The target is heat-shock protein 15: MAEMRIDKWLWAARFFKTRALASKACELGRIESNGQRAKAAREVRVGDMLRVKNEAGDFHVEVLLLSEVRGPAAVAQTLYRETEESQQARLKAAEERKEMMRMGAVTEGRPSKRDRQELKRLRGRIHRF

The starting binder is a nanobody, numbered sequentially along its chain: QVQLVESGGGLVQAGGSLRLSCGASGTIVSRSYMGWYRQASGKQRELVASIYRRGFTEYADSVKGRFTISRDNAKNTVYLQMNSLKPEDTAVYYCKAEEVVGGKIYQYWGQGTQVTVSS

Modelled complex:
Amino acid sequence: MAEMRIDKWLWAARFFKTRALASKACELGRIESNGQRAKAAREVRVGDMLRVKNEAGDFHVEVLLLSEVRGPAAVAQTLYRETEESQQARLKAAEERKEMMRMGAVTEGRPSKRDRQELKRLRGRIHRF
Amino acid sequence: QVQLVESGGGLVQAGGSLRLSCGASGTIVSRSYMGWYRQASGKQRELVASIYRRGFTEYADSVKGRFTISRDNAKNTVYLQMNSLKPEDTAVYYCKAEEVVGGKIYQYWGQGTQVTVSS
């Protein structure tokens, strides 16, 4: 049977809007398979552990199903299981972002980029720009 | 149909150790996600530790460094070694398995085993 490419699977699972974007993410080192950086043509198999970085965040997932068809989002989500740690990390990051926006809304006017970094540093960690 | 049976729970002093076992029918342990969850009285069930098909392991922050999940494929059994137990670890511990068969995901739960940690 034909081997399934990771770039096609990433597109089918809706991690990227197009297959070209999925292939580019592989080239940029945003995709790992079983702890190793993955090229676009890397074979994907059920049980593989993937790390996927896209605009929505960092995902750590187990491949549950293989599909060459890009279905609706609900079907695409059945192709993988996200680890609890990955989900919790994304939820925590979203909650920290919401708290920083609330702090910004309470302060005088819209804070500058530097001010937002200082507020985050006082309340928790942030990534530097 | 897959059956999961937990054992090894009991009463232990704080700082002590227990080893939980989850015996499974068939060969599900070698081909599937296996996890330990716990539910304290009045609380929601929470993940404690899991082991994925390819051996990746995951732990709740509250148990990292103290608990170890492992499996024995020949015995179709998953273990949870619990060291440095705290009263906060008191709960019913459940074994879970997830397998993919015919393009569908099936989940199985054991009946649970009580762990009580006294101070």

No experiment stands behind the structures or binding outcomes here; all are computed predictions.

If the binder carried Y52F, E58S and E98S, would its predicted grip on the target loosen? Yes, greatly. In the starting design, the first baseline, CDR2's Y52 rests against target M49, E62 and T83, E58 hydrogen-bonds to the backbone of target E84 and E85, and CDR3's E98 forms a salt bridge with target R81. The mutant gives up a hydroxyl and both carboxylates and has no reliable pose, so the blame cannot be divided.

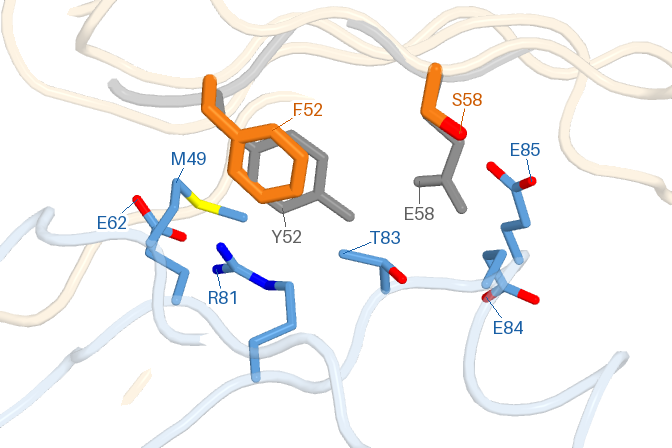
Y52F and E58S on the earlier pose near target M49, E62, R81 and T83 to E85, with old side chains gray, new ones orange and target residues blue. Here and below, any dashes link polar atoms that lie close in one sampled model; a bond that most other predictions lack is treated as absent in the text.

Is the Y106V mutant predicted to be a poorer binder than the baseline? No, an equivalent one. Neither tyrosine nor valine at this CDR3 position keeps steady contact with the target, so the ring appears dispensable. The baseline stays.

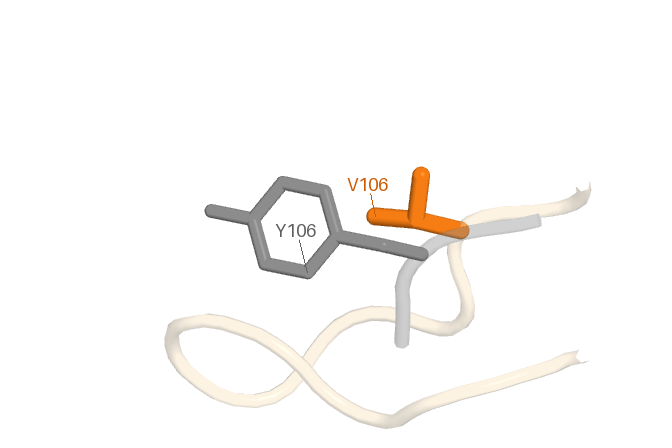
Y106V, with no target residue close enough to draw.

Would the G103R mutant be expected to bind less well? No, about as well. CDR3's G103 only grazes target L65, while arginine reaches a hydrogen bond with target T78. That bond may merely repay the cost of ordering a long side chain, and the change is not kept.

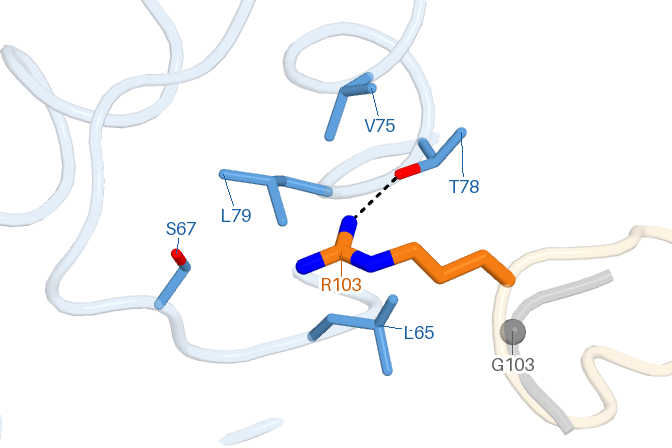
G103R near target L65, V75, T78 and L79, with the old binder laid onto the new pose.

How would R54H, E58D and G103M change the modelled interaction? They would weaken it. In CDR2, R54 has a salt bridge with target D48, which histidine trades for a hydrogen bond to the backbone of target G47. D58 keeps glutamate's contacts, and M103 only brushes target L65 and L66. Elsewhere, binder F56 and V100 gain contact with target T83 and V46 respectively, but V100 leaves target L64 and L65, and binder E98 stops packing against target R81. The losses may outweigh the gains, though no single change can be blamed.

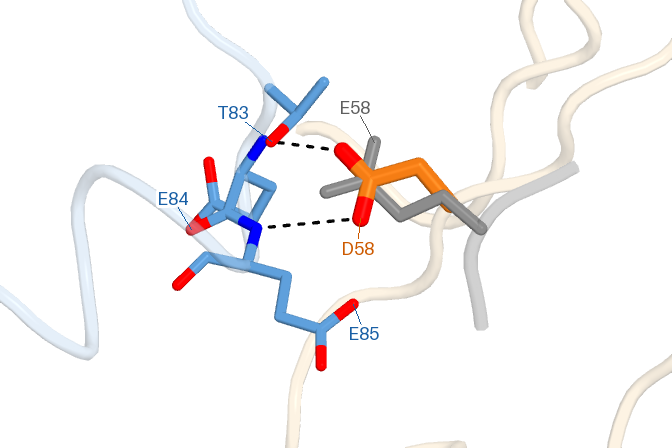
E58D beside target T83, E84 and E85.

With R53K, E98Q and G103I, would the binder lose predicted grip? Yes, a great deal, and no dependable pose remains. CDR2's R53 only skims target V46, G47 and E62, and G103 is similarly peripheral. Glutamine at 98 lacks the charge that pairs with target R81, making it a plausible but unproven culprit.

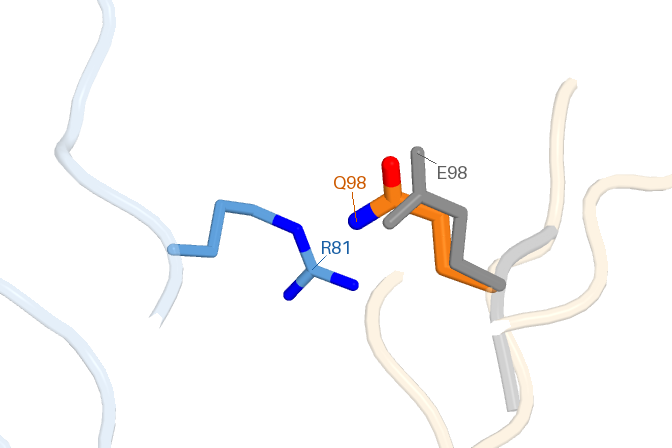
E98Q near target R81, with the mutant laid onto the earlier pose.

Is the E58L mutant a poorer binder in the prediction? Yes, far poorer, with no convincing pose. Binder E58 lies against target T83 and E84, uncomfortably close to the negative charge of E85. Leucine removes that repulsion but cannot hydrogen-bond to the backbone of target E84 and E85. Those bonds evidently matter more than the charge mismatch.

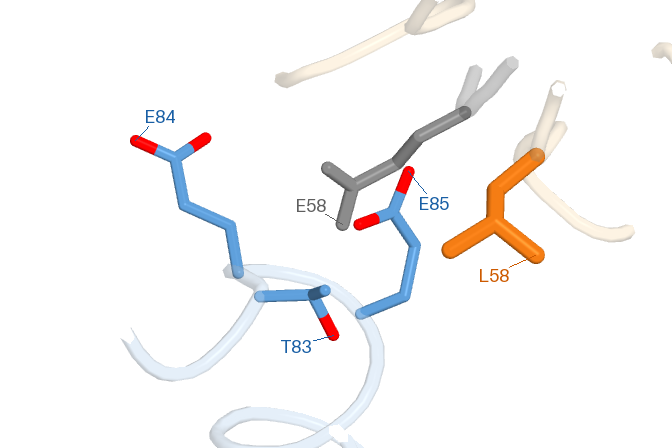
E58L beside target T83, E84 and E85.

Would the G103S mutant be expected to bind less well than the baseline? No, about as well. Serine, like glycine, makes only glancing contact with target L65, and its hydroxyl finds no partner. The starting design remains the baseline.

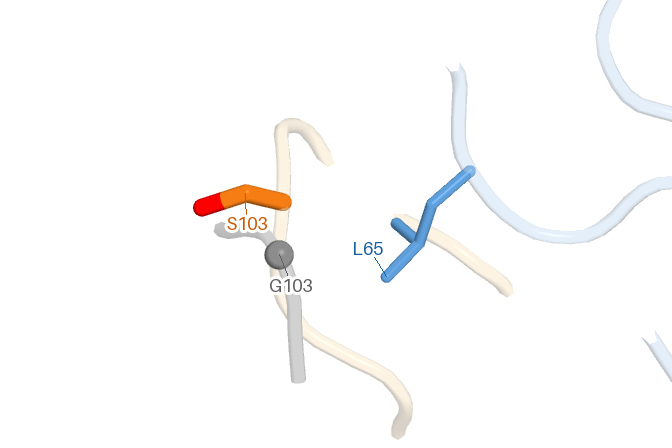
G103S beside target L65.

How would R53S, I105L and Y106V change the predicted interaction? They would strengthen it, and this mutant becomes the baseline. Where R53 merely skimmed the target, S53 hydrogen-bonds to target E62 through both its backbone and its side chain. In CDR3, L105 rests on target L64 as isoleucine did, and V106 stays out of contact. Binder E58 no longer packs against target T83. The new bonds are the likeliest source of the gain, although R53S is not tested alone.

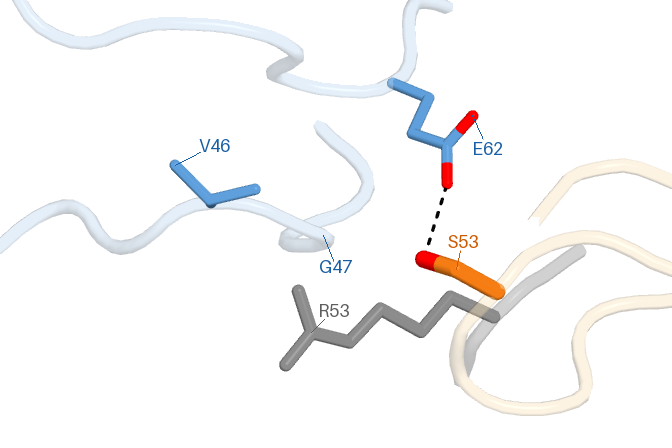
R53S beside target V46, G47 and E62.

If Y52H, R54S and L105E were added, would the modelled grip loosen? Yes, sharply, leaving no reliable pose. Histidine offers a smaller ring to target M49, E62 and T83. Serine shortens binder R54, which in this baseline lies against target G47 and bonds to the backbone of V46, near the positive R45. Glutamate puts a charge where L105 meets the hydrophobic target L64. Any of these could hurt.

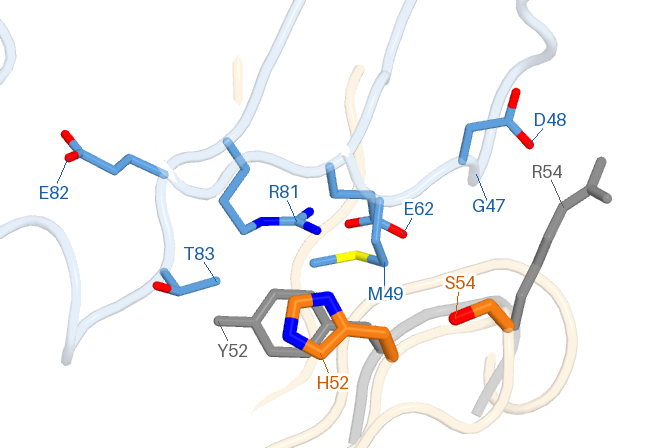
Y52H and R54S near target G47, D48, M49, E62 and T83, with the mutant laid onto the earlier pose.

Is the mutant with Y33A, R54K and E98D predicted to be a poorer binder? Yes, a much poorer one. CDR1's A33 still touches target R81, D98 keeps the salt bridge to it, and K54 pairs with target D48. However, the pose shifts and binder L105 leaves target L64. Shortening both residues that meet R81 may force the binder to sit differently to reach it.

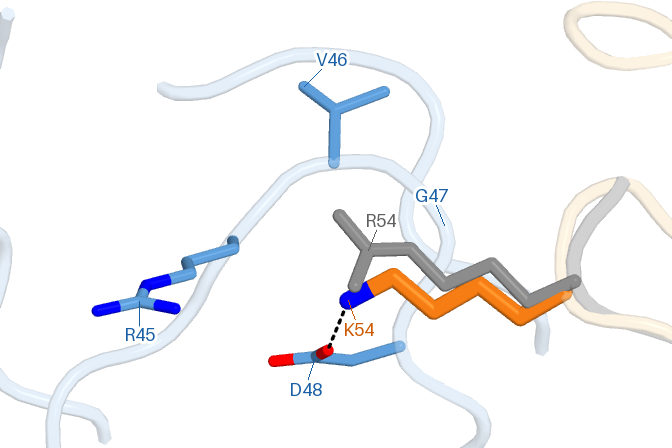
R54K in the triple mutant, beside target R45, V46, G47 and D48.

Would R54K alone be expected to bind less well? No, about as well, and the baseline keeps its arginine. Lysine loses the bond to the backbone of target V46, but stays against G47, avoids the close approach to R45 and forms a salt bridge with D48. This apparently even trade points to Y33A, E98D or the combination as the cause of the previous loss.

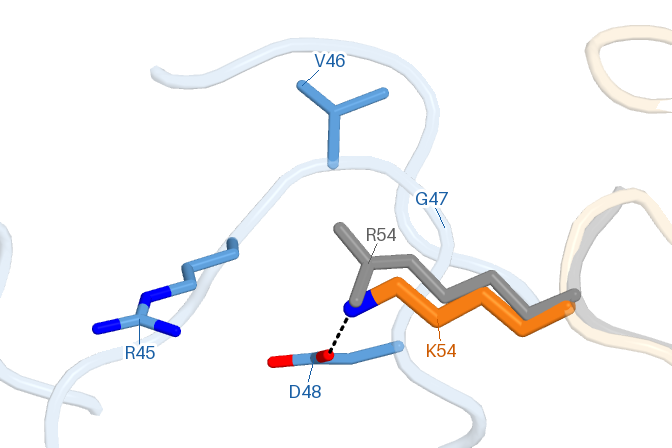
R54K alone, beside target R45, V46, G47 and D48.

How would S53N change the computed interaction? It would weaken it. The binder's backbone still bonds to target E62, but the side-chain hydrogen bond disappears. Asparagine is polar too, so the site seems to depend on the short reach and geometry of serine's hydroxyl.

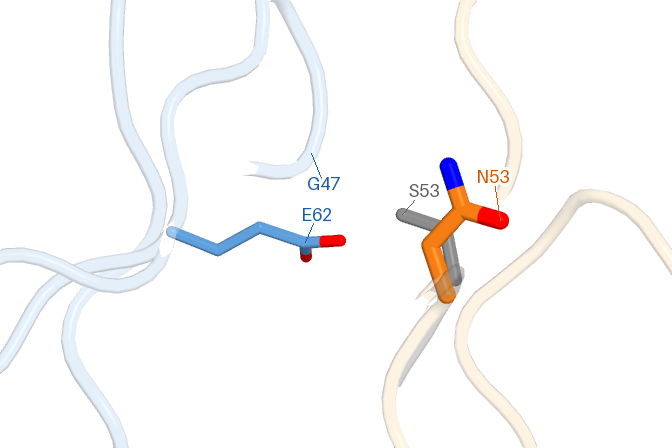
S53N beside target G47 and E62.

If the S53F mutant were made, would it lose predicted grip? Yes, severely, and no trustworthy pose is found. Phenylalanine has no hydroxyl to offer target E62, and its rigid ring probably crowds a spot where the starting design's flexible arginine could bend away.

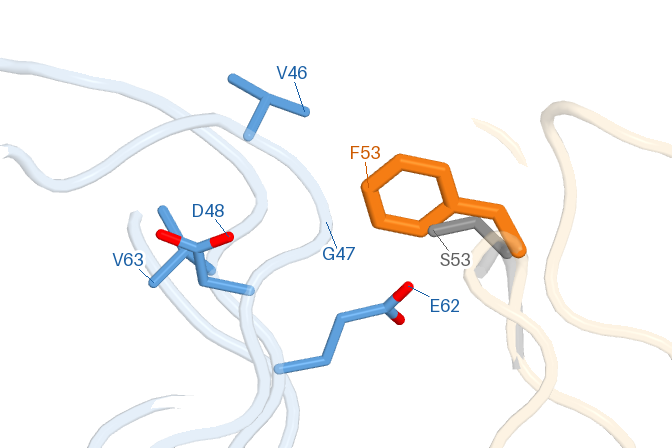
S53F near target V46, G47, D48, E62 and V63, with the mutant laid onto the earlier pose.

Is the R31F mutant a poorer binder in the model? No, it is a better one and becomes the baseline. Neither residue at this CDR1 position touches the target steadily, so its contacts do not explain the gain. An indirect effect on loop shape is possible.

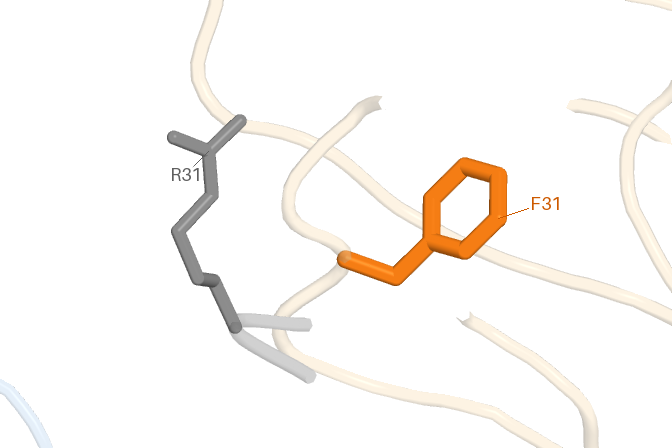
R31F, with the old binder laid onto the new pose and no target residue close enough to draw.

Would the F56L mutant be expected to bind less well? Yes, far less well. CDR2's F56 spans target M49 and H60, whereas leucine reaches only M49, and binder E58 also stops packing against target E84. Hydrophobicity alone seems insufficient here, and the broad, flat ring may help seat the whole loop.

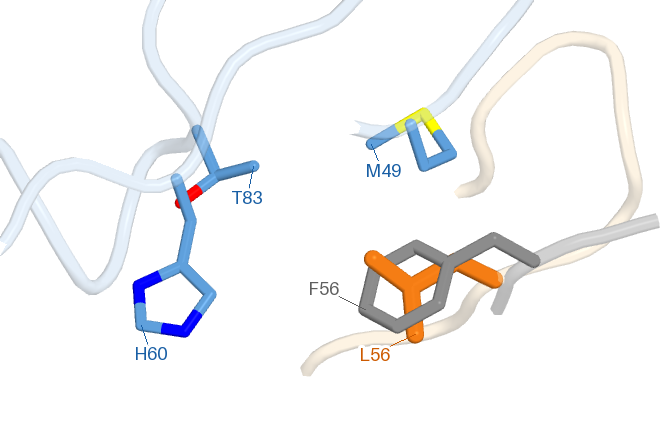
F56L beside target M49, H60 and T83.

How would Y52K change the predicted interaction? It would weaken it greatly, leaving no credible pose. In this baseline, binder Y52 lies against target M49, E62 and T83, and hydrogen-bonds to R81 and the backbone of E84. Lysine might seem a good partner for the nearby glutamates, but it lacks the ring and hydroxyl and would bring a positive charge toward target R81.

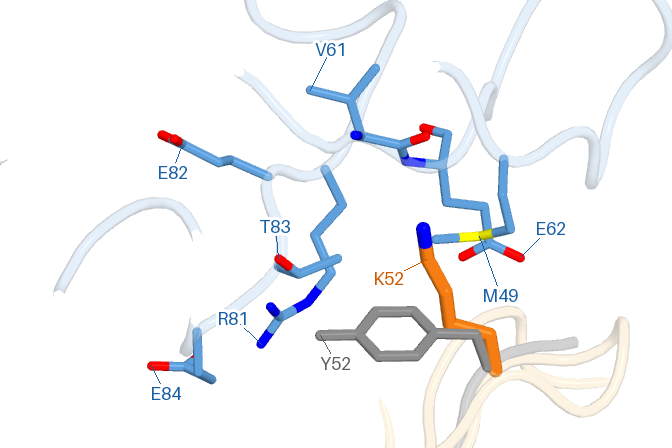
Y52K near target M49, E62, R81, T83 and E84, with the mutant laid onto the earlier pose.

With R54K, G103R and K104H, would the modelled grip loosen? Yes, greatly. Here binder R54 has both the bond to target V46's backbone and the salt bridge with D48, and lysine keeps neither, only resting on G47. R103 grazes target L65, V75, T78 and L79, while CDR3 position 104 makes no steady contact before or after. The pose shifts, and binder E58 and V100 lose their packing on target E84 and L65 respectively. R54K and G103R were each neutral on earlier baselines, so the cause could be K104H, the combination or the altered background.

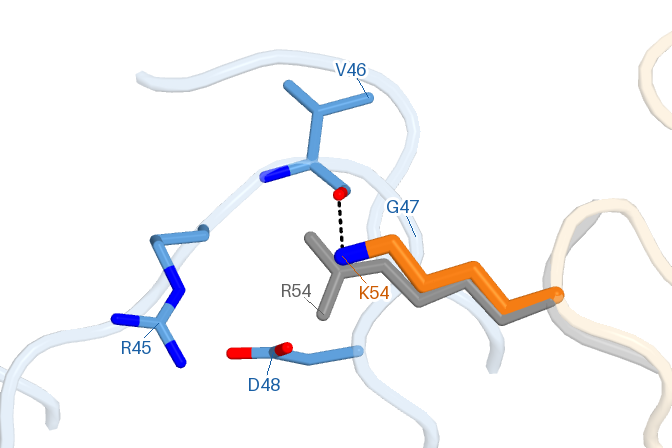
R54K in the mutant with G103R and K104H, beside target R45, V46, G47 and D48.

The best design carries R31F, R53S, I105L and Y106V, and is predicted to bind far better than the starting one: QVQLVESGGGLVQAGGSLRLSCGASGTIVSFSYMGWYRQASGKQRELVASIYSRGFTEYADSVKGRFTISRDNAKNTVYLQMNSLKPEDTAVYYCKAEEVVGGKLVQYWGQGTQVTVSS

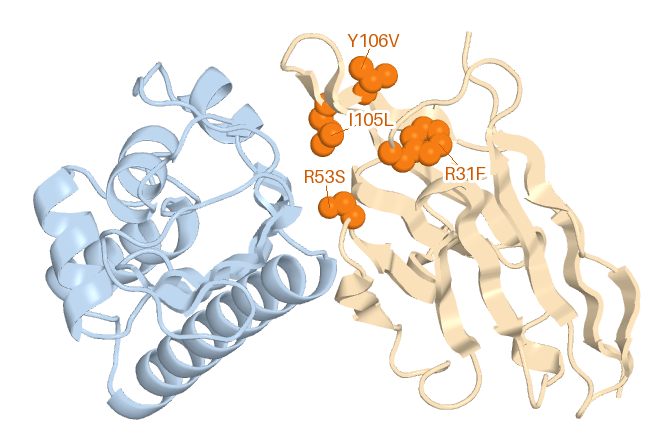
The final complex, with the target pale blue, the binder pale orange and side chains that differ from the start shown as orange spheres.

The predictions favor a binder whose CDR2 carries much of the interface. They want tyrosine at 52 against target M49, E62 and T83, aromatic phenylalanine at 56 across target M49 and H60, and a small hydroxyl at 53 to bond with target E62. Glutamate at 58 suits the backbone of target E84 and E85 despite the nearby negative charge. A long positive side chain at 54 suits target G47 and D48, with arginine the safer choice.

Beyond CDR2, the favored design holds target R81 with Y33 and E98, covers target L64 and L65 with hydrophobic V100 and L105, and rests framework L47 against target E84, although these roles are not tested singly. Phenylalanine at binder position 31 helps for reasons the contacts do not reveal, while 103 and 106 tolerate the single changes tried. The predictions argue against losing the ring at 52 or 56, replacing serine 53 with asparagine or phenylalanine, and putting a hydrophobic side chain at 58. They also suggest caution with E98, since every mutant that alters it, always alongside other changes, fares far worse.